# A nanobody on the helical face of a DUF721 domain

## The surface under the binder

The target is a DUF721 domain-containing protein from Bacteroidales, and the sequence used here may be only one domain of it. The binder is a nanobody that covers a mostly helical surface, where exposed hydrophobic side chains sit among polar and charged ones. Both chains are numbered sequentially from their first residue, so antibody numbering schemes do not apply.

Target sequence: MSRIERKQAISIGDALKEMFKRSKASATHNTRRIFMAWDEASGAREFTIKKYFRAGVLYITVKSSVLATQLNMQKTWLLEKINTILSDDPLFIKDDANVGFVNELRIK

Starting nanobody: QVQLVESGGGLVQAGGSLRLSCAASGRTDSNYVMGWFRQAPGKEREIVGAIRGRGGETYYADSVRGRVTISRDYAQNTVYLQMNSLKPEDTAVYYCAAEEERKPRGGFLPIFFDYWGQGTQVTVSS

Predicted starting complex, target first:
């Protein structure tokens, strides 16, 4: 049977680079999961023009002011649903230092 | 095809209670989300609450939470909205709506609902 060697030695400098890459990749990955959680929680993916996440705040722009008004009427419930989806998401990195659960939802 | 008919609206004094009924004349099986919406003059139609067929999950708008209950009787093909501690702000036309849930959906936007009743007037006097 052939053996597959999976490990390679990593210098201290290379380890630091991998830590930075993992931290950035983890934040980018988590942001993507948050955007997907918006699509699922709202059902409004096709009406959503822009998604932006910064400092715990999820910013959503939708196609019309009527849609924004209707979504804002459900804002508290939507926020809870988004975080429940993220909590149940095995791919969401719950203890990421930079991008975690959504603290506030702003819809326009 | 589904037809929805609301009943139970009327004039009630503040602090009172009212139960609205929504009778469906087609089959609304466990794949249907049933919703209650209301619209006051000059305002956008707003969700009051909803009940999913699968799992029975309920949602209530913040403006009515704790004061309303939605229940569903599959044998009678009827959905009820029990409203307690009514306020003049609750004055509106109340609509029953149904959505056949072909895809998972999170929100309860009016544009998602395929079938609507004619509405029933609720007037809460002070």
């Amino acid at each position: 049977m052939s053996r597959i060697e999976r490990k390679q030695a990593i210098s201290i400098g290379d380890a630091l680079k991998e830590m930075f890459k993992r931290s950035k990749a983890s934040a980018t990955h988590n942001t993507r999961r948050i955007f997907m959680a918006w699509d699922e929680a709202s059902g409004a993916r096709e009406f959503t023009i822009k998604k932006y996440f910064r400092a715990g705040v999820l910013y959503i722009t939708v196609k019309s002011s009527v849609l924004a008004t209707q979504l804002n009427m459900q804002k508290t419930w939507l926020l809870e649903k988004i975080n429940t989806i993220l909590s149940d998401d095995p791919l969401f990195i719950k203890d990421d230092a930079n991008v975690g659960f959504v603290n506030e939802l702003r819809i326009k | 095809q589904v037809q929805l008919v609301e009943s139970g609206g009327g004039l009630v004094q503040a602090g009172g209670s009212l139960r609205l009924s929504c009778a469906a004349s087609g089959r609304t099986d466990s794949n249907y989300v049933m919703g209650w919406f209301r619209q006051a003059p000059g305002k956008e139609r707003e969700i009051v609450g909803a009940i999913r067929g699968r799992g029975g999950e309920t949602y209530y708008a913040d403006s009515v939470r704790g004061r309303v209950t939605i229940s569903r009787d599959y044998a009678q093909n009827t959905v009820y909205l029990q409203m307690n501690s009514l306020k003049p702000e609750d004055t509106a036309v109340y609509y029953c709506a149904a959505e056949e849930e072909r895809k998972p959906r999170g929100g309860f936007l009016p544009i998602f609902f395929d079938y609507w009743g004619q509405g029933t007037q609720v007037t809460v006097s002070s």

Every structure and every outcome below is computed; nothing has been measured at the bench.

The covered surface has three neighbourhoods. At one end, target residues Glu40, Ala41, Ser42 and Gly43 form a stretch rich in exposed backbone. In the middle, Phe47, Leu67, Gln70 and Leu71 make a largely greasy patch. At the other end, Gln74, Thr76, Trp77 and Lys81 offer an aromatic ring bordered by polar and charged groups.

In the starting model, the binder's CDR3 does most of the work. The backbones of Gly106 and Gly107 hydrogen-bond to the backbone of target residues Glu40, Ala41 and Ser42. Phe108 reaches Trp77, Leu109 and Pro110 cover the Gln70 region, and Ile111 and Phe112 lie against Phe47. From CDR2, Glu57 forms a salt bridge with target Lys81 and Tyr59 rests on Gln74 and Trp77. The framework residue Asp62 hydrogen-bonds to Thr76.

## CDR3 prolines and the CDR2 tyrosine

The first variant, p.Pro104Ile, changes a CDR3 residue ahead of the contacting stretch, and it is predicted to bind far worse than the starting design. Pro104 has no steady contact with the target, and with isoleucine the model no longer settles on a dependable placement. The contacts do not explain so large a drop. The starting design remains the working design.

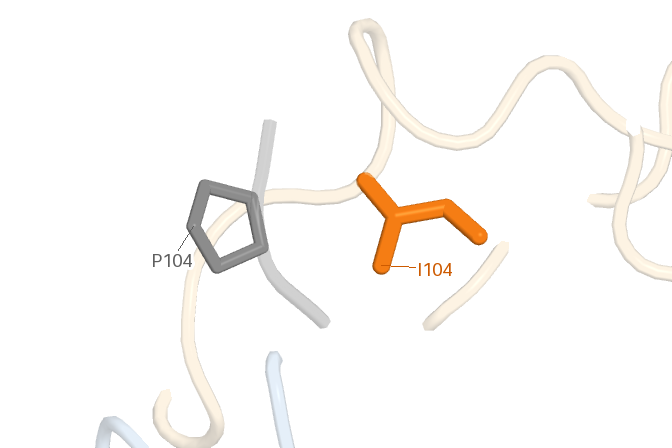
Close-up of p.Pro104Ile laid onto the earlier design's pose, with the old side chain gray and the new one orange; target residues are blue in these close-ups, but none is near enough to be drawn here. Here and below, any dashes link polar atoms that lie close in one sampled model; the text counts only contacts that most of the models share.

Further along the loop, p.Pro110Ser replaces a proline that sits against target Gln70. The modelled interface deteriorates sharply, and no trustworthy arrangement of the two chains emerges. Serine is smaller and polar, so it probably makes a poor substitute for proline's nonpolar surface. The working design is unchanged.

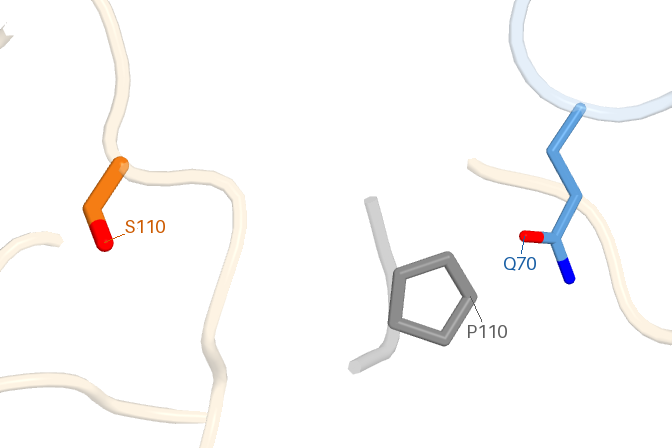
Close-up of p.Pro110Ser laid onto the earlier design's pose, with target residue Gln70.

In CDR2, p.Tyr59Trp exchanges one aromatic side chain for a larger one, and it is expected to hurt binding, plainly but not drastically. Tyr59 lies on target residues Gln74 and Trp77, and Trp59 touches the same two. The list of contacts therefore gives no reason for the decline, though the extra bulk may fit less comfortably. Tyrosine stays in the working design.

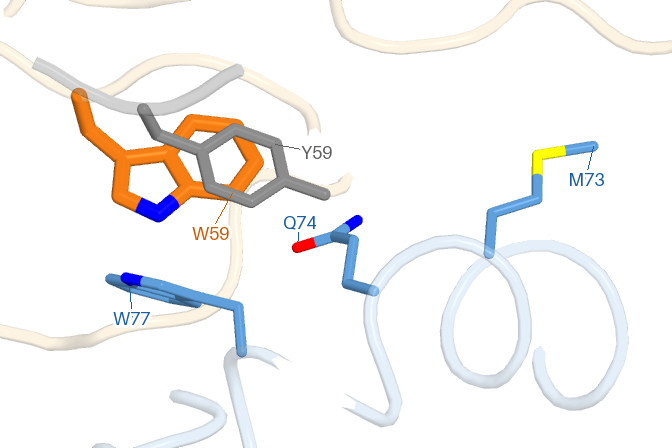
Close-up of p.Tyr59Trp, with target residues Met73, Gln74 and Trp77.

Back at the proline beside Gln70, p.Pro110Tyr is predicted to be severely damaging. The large aromatic side chain yields no reliable pose, so its contacts cannot be read. Added size does not make up for the loss of proline, and tyrosine, like serine, brings a hydroxyl group to this spot. The working design keeps Pro110.

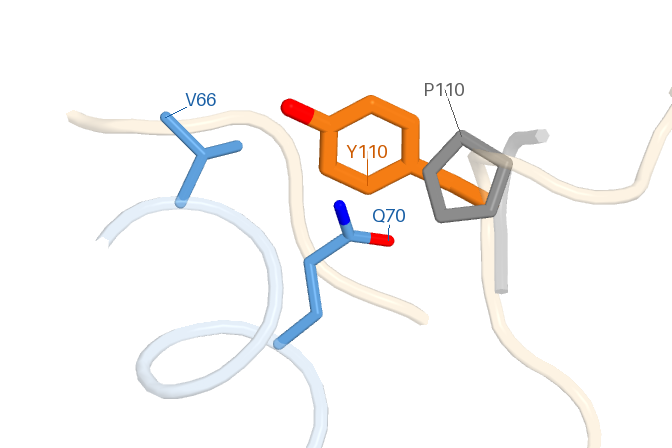
Close-up of p.Pro110Tyr, with target residues Val66 and Gln70.

The same position receives a long, positively charged side chain in p.Pro110Arg, which is also predicted to bind far worse. Proline's contact with Gln70 gives way to a model without a convincing placement. A likely reason is that a charged group is poorly suited to a place held by a compact, nonpolar residue. This substitution is not carried forward.

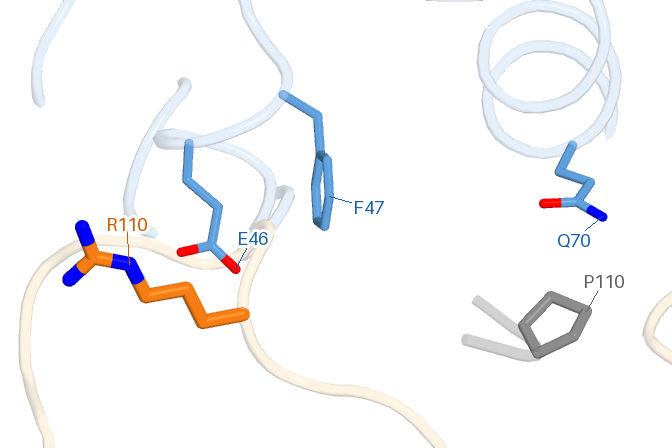
Close-up of p.Pro110Arg laid onto the earlier design's pose, with target residues Glu46, Phe47 and Gln70.

## The hydrophobic stretch of CDR3

Next to that proline, p.Ile111Glu puts a negative charge where a greasy side chain meets target Phe47. It is predicted to weaken binding severely, and the complex loses any well-defined pose. The inference here is simple: a carboxylate is a poor partner for a phenylalanine ring, whereas isoleucine suits it. The working design retains Ile111.

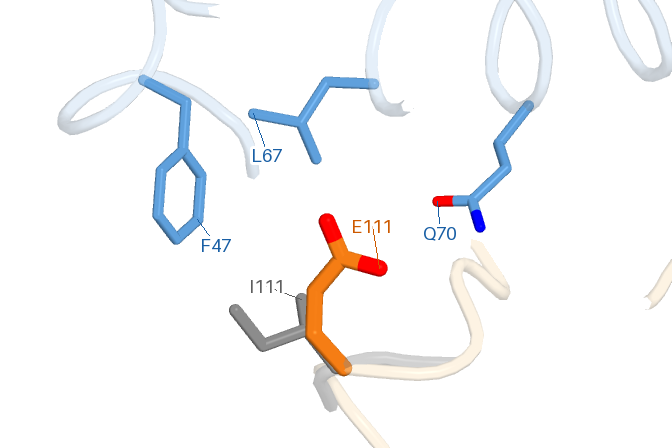
Close-up of p.Ile111Glu laid onto the earlier design's pose, with target residues Phe47, Leu67 and Gln70.

With p.Pro110Thr, the proline against Gln70 becomes a side chain of roughly similar size that carries a hydroxyl. The modelled interface again deteriorates greatly, leaving no believable docked arrangement. Because the change in size is modest, polarity or the loss of proline's ring may matter more, but the model cannot separate the two. Proline remains.

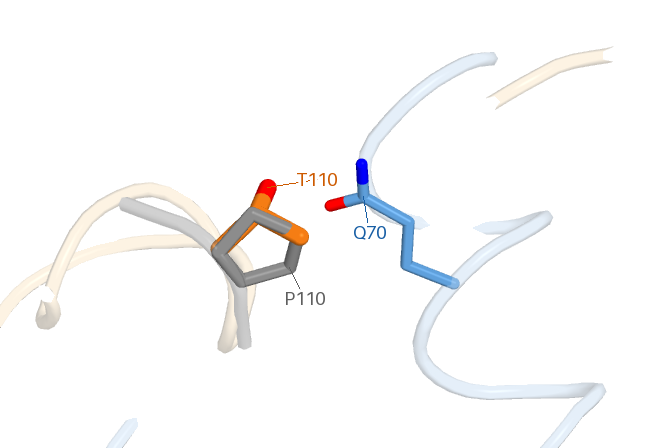
Close-up of p.Pro110Thr laid onto the earlier design's pose, with target residue Gln70.

Near the end of the contacting stretch, p.Phe112Tyr adds a single hydroxyl to a ring that rests on target residues Gly43 and Phe47. Small as the change looks, it is expected to hurt binding badly, and the predicted pose becomes unreliable. The slightly larger side chain may not fit against Gly43 and Phe47, though the contacts cannot confirm this. Phe112 stays for now.

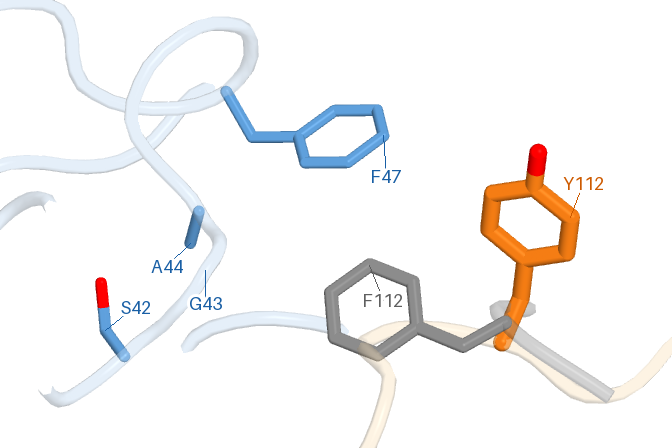
Close-up of p.Phe112Tyr laid onto the earlier design's pose, with target residues Ser42, Gly43, Ala44 and Phe47.

At the neighbouring proline, p.Pro110His offers a polar aromatic ring, and it too is predicted to bind far worse. The contact with Gln70 is replaced by an uncertain placement. Serine, tyrosine, arginine, threonine and histidine all carry polar or charged groups, so their shared outcome is consistent with a need for a nonpolar residue here. No other nonpolar side chain has been tested, so proline's particular shape could matter just as much.

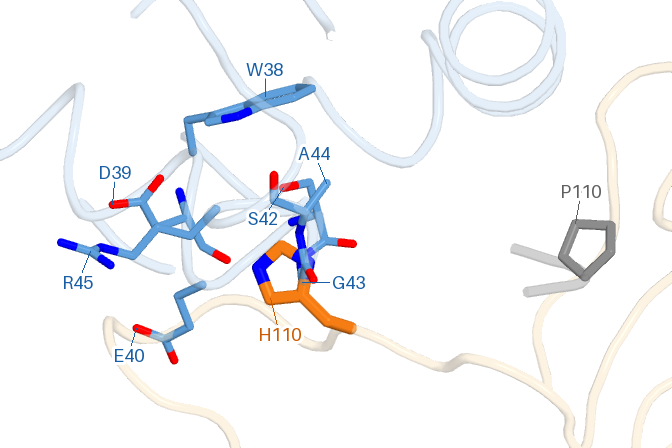
Close-up of p.Pro110His laid onto the earlier design's pose, with target residues Trp38, Asp39, Glu40, Ser42, Gly43, Ala44 and Arg45.

The leucine that covers target residues Gln70 and Leu71 becomes a positively charged side chain in p.Leu109Lys. This is predicted to be strongly damaging, with no settled pose left to interpret. Lysine's charge is probably unwelcome where leucine had matched the nonpolar Leu71. The working design is still the starting sequence.

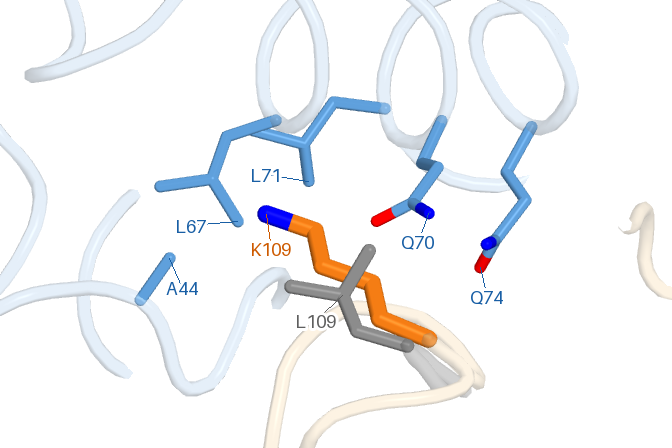
Close-up of p.Leu109Lys laid onto the earlier design's pose, with target residues Ala44, Leu67, Gln70, Leu71 and Gln74.

## The basic and glycine-rich start of CDR3

At the front of the loop, p.Lys103Arg swaps one positive side chain for another, and it is predicted to bind better. Lys103 had no steady target contact. Arg103 forms a salt bridge with target Glu46, and its side chain hydrogen-bonds to the backbone of Gly43 while also lying against that residue. Nearby, the binder's Arg105 gains a salt bridge and packing with target Glu40, although Asp62 loses its hydrogen bond to Thr76. Since charge is conserved, arginine's larger, hydrogen-bond-rich head group is the likelier source of the gain. This variant becomes the working design.

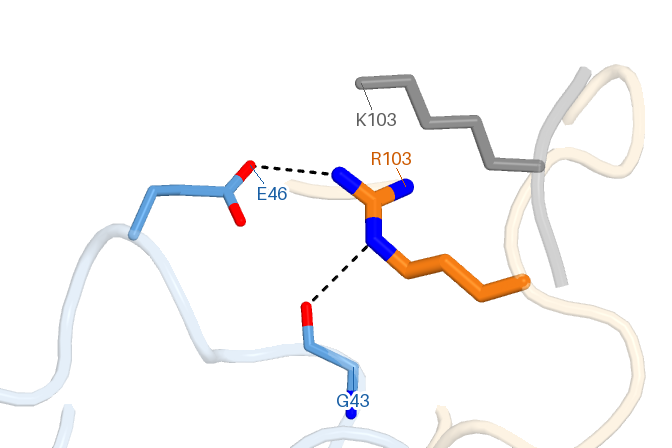
Close-up of p.Lys103Arg, with the old binder laid onto the new pose and target residues Gly43 and Glu46.

Built on that design, p.Gly106Leu gives a nonpolar side chain to a glycine whose backbone pairs with the backbone of target Glu40. It is predicted to bind far worse, and the placement of the binder becomes doubtful. Leucine's added bulk may disturb this close backbone pairing, though the contacts do not show how. The working design keeps its glycine.

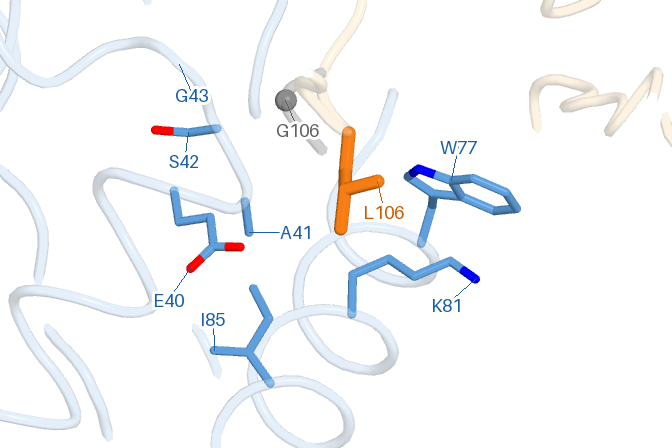
Close-up of p.Gly106Leu, with target residues Glu40, Ala41, Ser42, Gly43, Trp77, Lys81 and Ile85.

An aromatic side chain enters the same position in p.Gly106Tyr, and here the modelled interface improves. The backbone pairing moves from Glu40 to Ala41, and the backbone of Tyr106 also hydrogen-bonds to Trp77. Its side chain covers target residues Ala41, Trp77 and Lys81. There is a cost, as Arg103 loses its hydrogen bond and packing at Gly43, while Arg105 shifts its packing from Glu40 to Gly43. Bulk alone cannot decide the matter at this position, given the leucine result; tyrosine's aromatic ring, well matched to Trp77, may be what helps. The working design now carries p.Lys103Arg+p.Gly106Tyr.

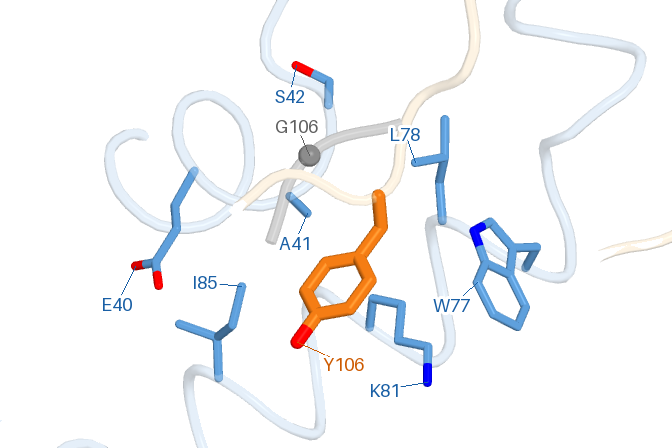
Close-up of p.Gly106Tyr, with target residues Glu40, Ala41, Ser42, Trp77, Leu78, Lys81 and Ile85.

## Around Trp77 and the Gln70 patch

Phe108 rests on target Trp77 and hydrogen-bonds to Gln74 through its backbone. Replacing it in p.Phe108Asp is predicted to be severely damaging. The binder adopts a different pose, in which Asp108 sits against Gly43 and both former contacts are gone. A small, negatively charged side chain is a likely mismatch for an aromatic partner. Phe108 is retained.

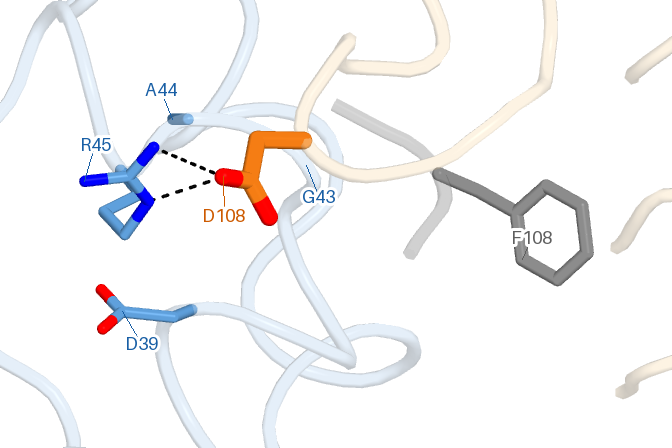
Close-up of p.Phe108Asp, with the old binder laid onto the new pose and target residues Asp39, Gly43, Ala44 and Arg45.

One residue on, p.Leu109Trp keeps the side chain largely nonpolar but makes it much bulkier. It is predicted to bind far worse, and the contacts with Gln70 and Leu71 dissolve into an unconvincing pose. Taken with the lysine variant, this suggests that the site prefers a side chain that is both uncharged and moderate in size. Leu109 stays.

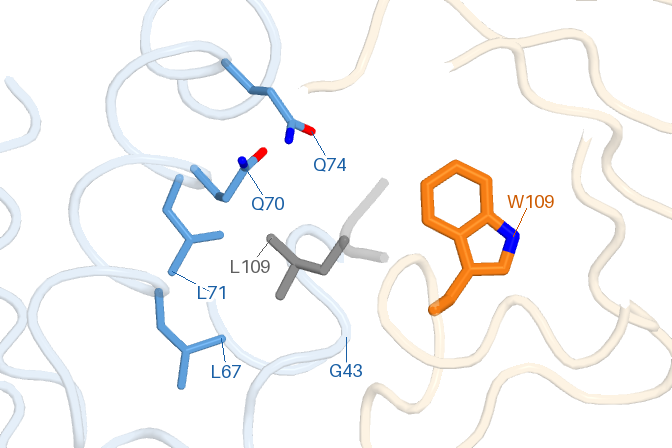
Close-up of p.Leu109Trp laid onto the earlier design's pose, with target residues Gly43, Leu67, Gln70, Leu71 and Gln74.

A milder change at the Trp77 contact, p.Phe108Leu, is still expected to hurt, though less severely than aspartate. The backbone hydrogen bond to Gln74 survives, but the packing on Trp77 does not. Asp62 regains its bond to Thr76 and Phe112 touches Phe47, yet these gains do not compensate. Leucine is nonpolar but not aromatic, so the missing ring is a reasonable explanation. The working design is unchanged.

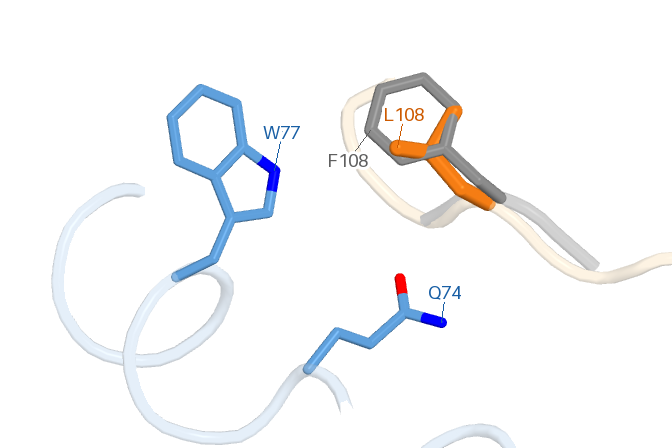
Close-up of p.Phe108Leu, with target residues Gln74 and Trp77.

In CDR2, p.Tyr59Leu is predicted to be tolerated, with binding about the same as before. Leu59 gives up Gln74 but still rests on Trp77, and the same two gains appear, Asp62 to Thr76 and Phe112 to Phe47. A medium-sized nonpolar side chain can apparently serve against Trp77 here. With no clear advantage, the substitution is not adopted.

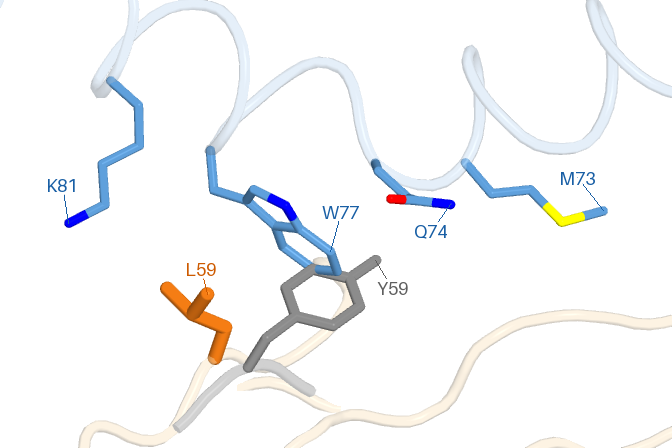
Close-up of p.Tyr59Leu, with target residues Met73, Gln74, Trp77 and Lys81.

## The Gly43 and Phe47 corner, and CDR2 again

In the working design, Phe112 packs only on target Gly43. The variant p.Phe112Gln, which trades its ring for a polar amide, is predicted to strengthen binding. The side chain of Gln112 hydrogen-bonds to the backbone of Gly43 and also packs on Phe47. Elsewhere, the binder's Ile47 reaches Trp77, Asp62 bonds to Thr76, and Gly107 pairs with the backbone of Ser42, while Tyr106 loses its packing on Trp77. An amide can plausibly satisfy exposed backbone in a way that a phenylalanine ring cannot. This substitution joins the working design.

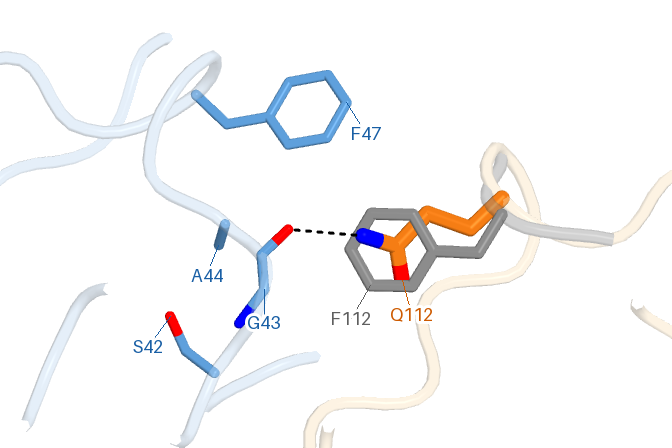
Close-up of p.Phe112Gln, with target residues Ser42, Gly43, Ala44 and Phe47.

The tryptophan in CDR2 returns in this new setting as p.Tyr59Trp, and again it is predicted to bind worse. Tyr59 now touches only Trp77, whereas Trp59 reaches both Gln74 and Trp77. An extra contact accompanies a weaker prediction, so the contacts do not account for the result, although excess size remains possible. Tyr59 is kept.

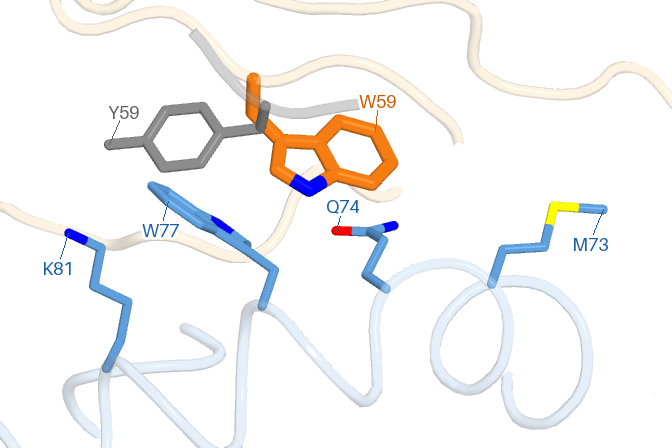
Close-up of p.Tyr59Trp in the later design, with target residues Met73, Gln74, Trp77 and Lys81.

## What this surface wants from a binder

The best design overall is p.Lys103Arg+p.Gly106Tyr+p.Phe112Gln, which is predicted to bind far better than the starting nanobody.

Final nanobody: QVQLVESGGGLVQAGGSLRLSCAASGRTDSNYVMGWFRQAPGKEREIVGAIRGRGGETYYADSVRGRVTISRDYAQNTVYLQMNSLKPEDTAVYYCAAEEERRPRYGFLPIQFDYWGQGTQVTVSS

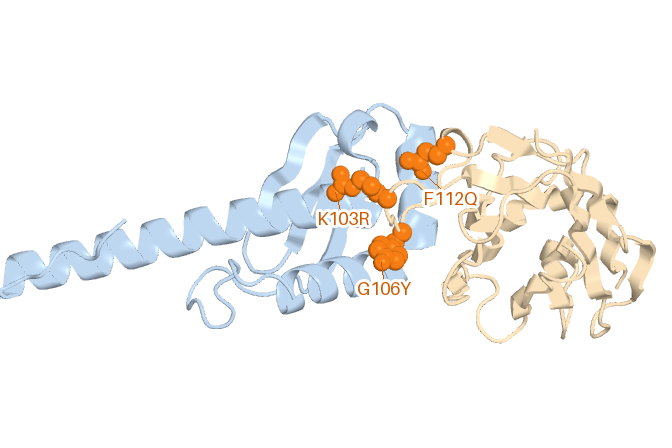
The whole final complex, with the target in pale blue, the binder in pale orange, and the side chains that differ from the start as orange spheres.

The predictions favor a CDR3 that meets each neighbourhood of the target with its own chemistry. Over the patch formed by Phe47, Leu67, Gln70 and Leu71, they favor a leucine at 109 and a proline at 110. Lysine and tryptophan both fare badly at 109, as do five polar or charged replacements at 110. Isoleucine at 111 suits Phe47, and the one alternative tried, glutamate, argues against a negative charge there.

Against Trp77, the predictions favor phenylalanine at 108: leucine weakens the model and aspartate undermines it. At CDR2 position 59, tyrosine and leucine look interchangeable, while tryptophan comes out worse in both settings.

Near Glu40 to Gly43, the predictions favor groups that can engage exposed backbone. Glutamine at 112 does so through its side chain, whereas tyrosine, tested there in the earlier design, does poorly. Tyrosine at 106 is favored where leucine is not, so size alone is a poor guide. Arginine at 103 is favored over lysine, but its steady contacts are absent from the final model, so its continuing contribution is uncertain. Pro104 also deserves caution, since changing it to isoleucine is predicted to be costly even without a direct contact.

In short, the predictions favor keeping the middle of CDR3 nonpolar and well sized, placing an aromatic ring on Trp77, and using polar reach beside Gly43. They disfavor charge in the greasy patch and bulk added merely to gain contact.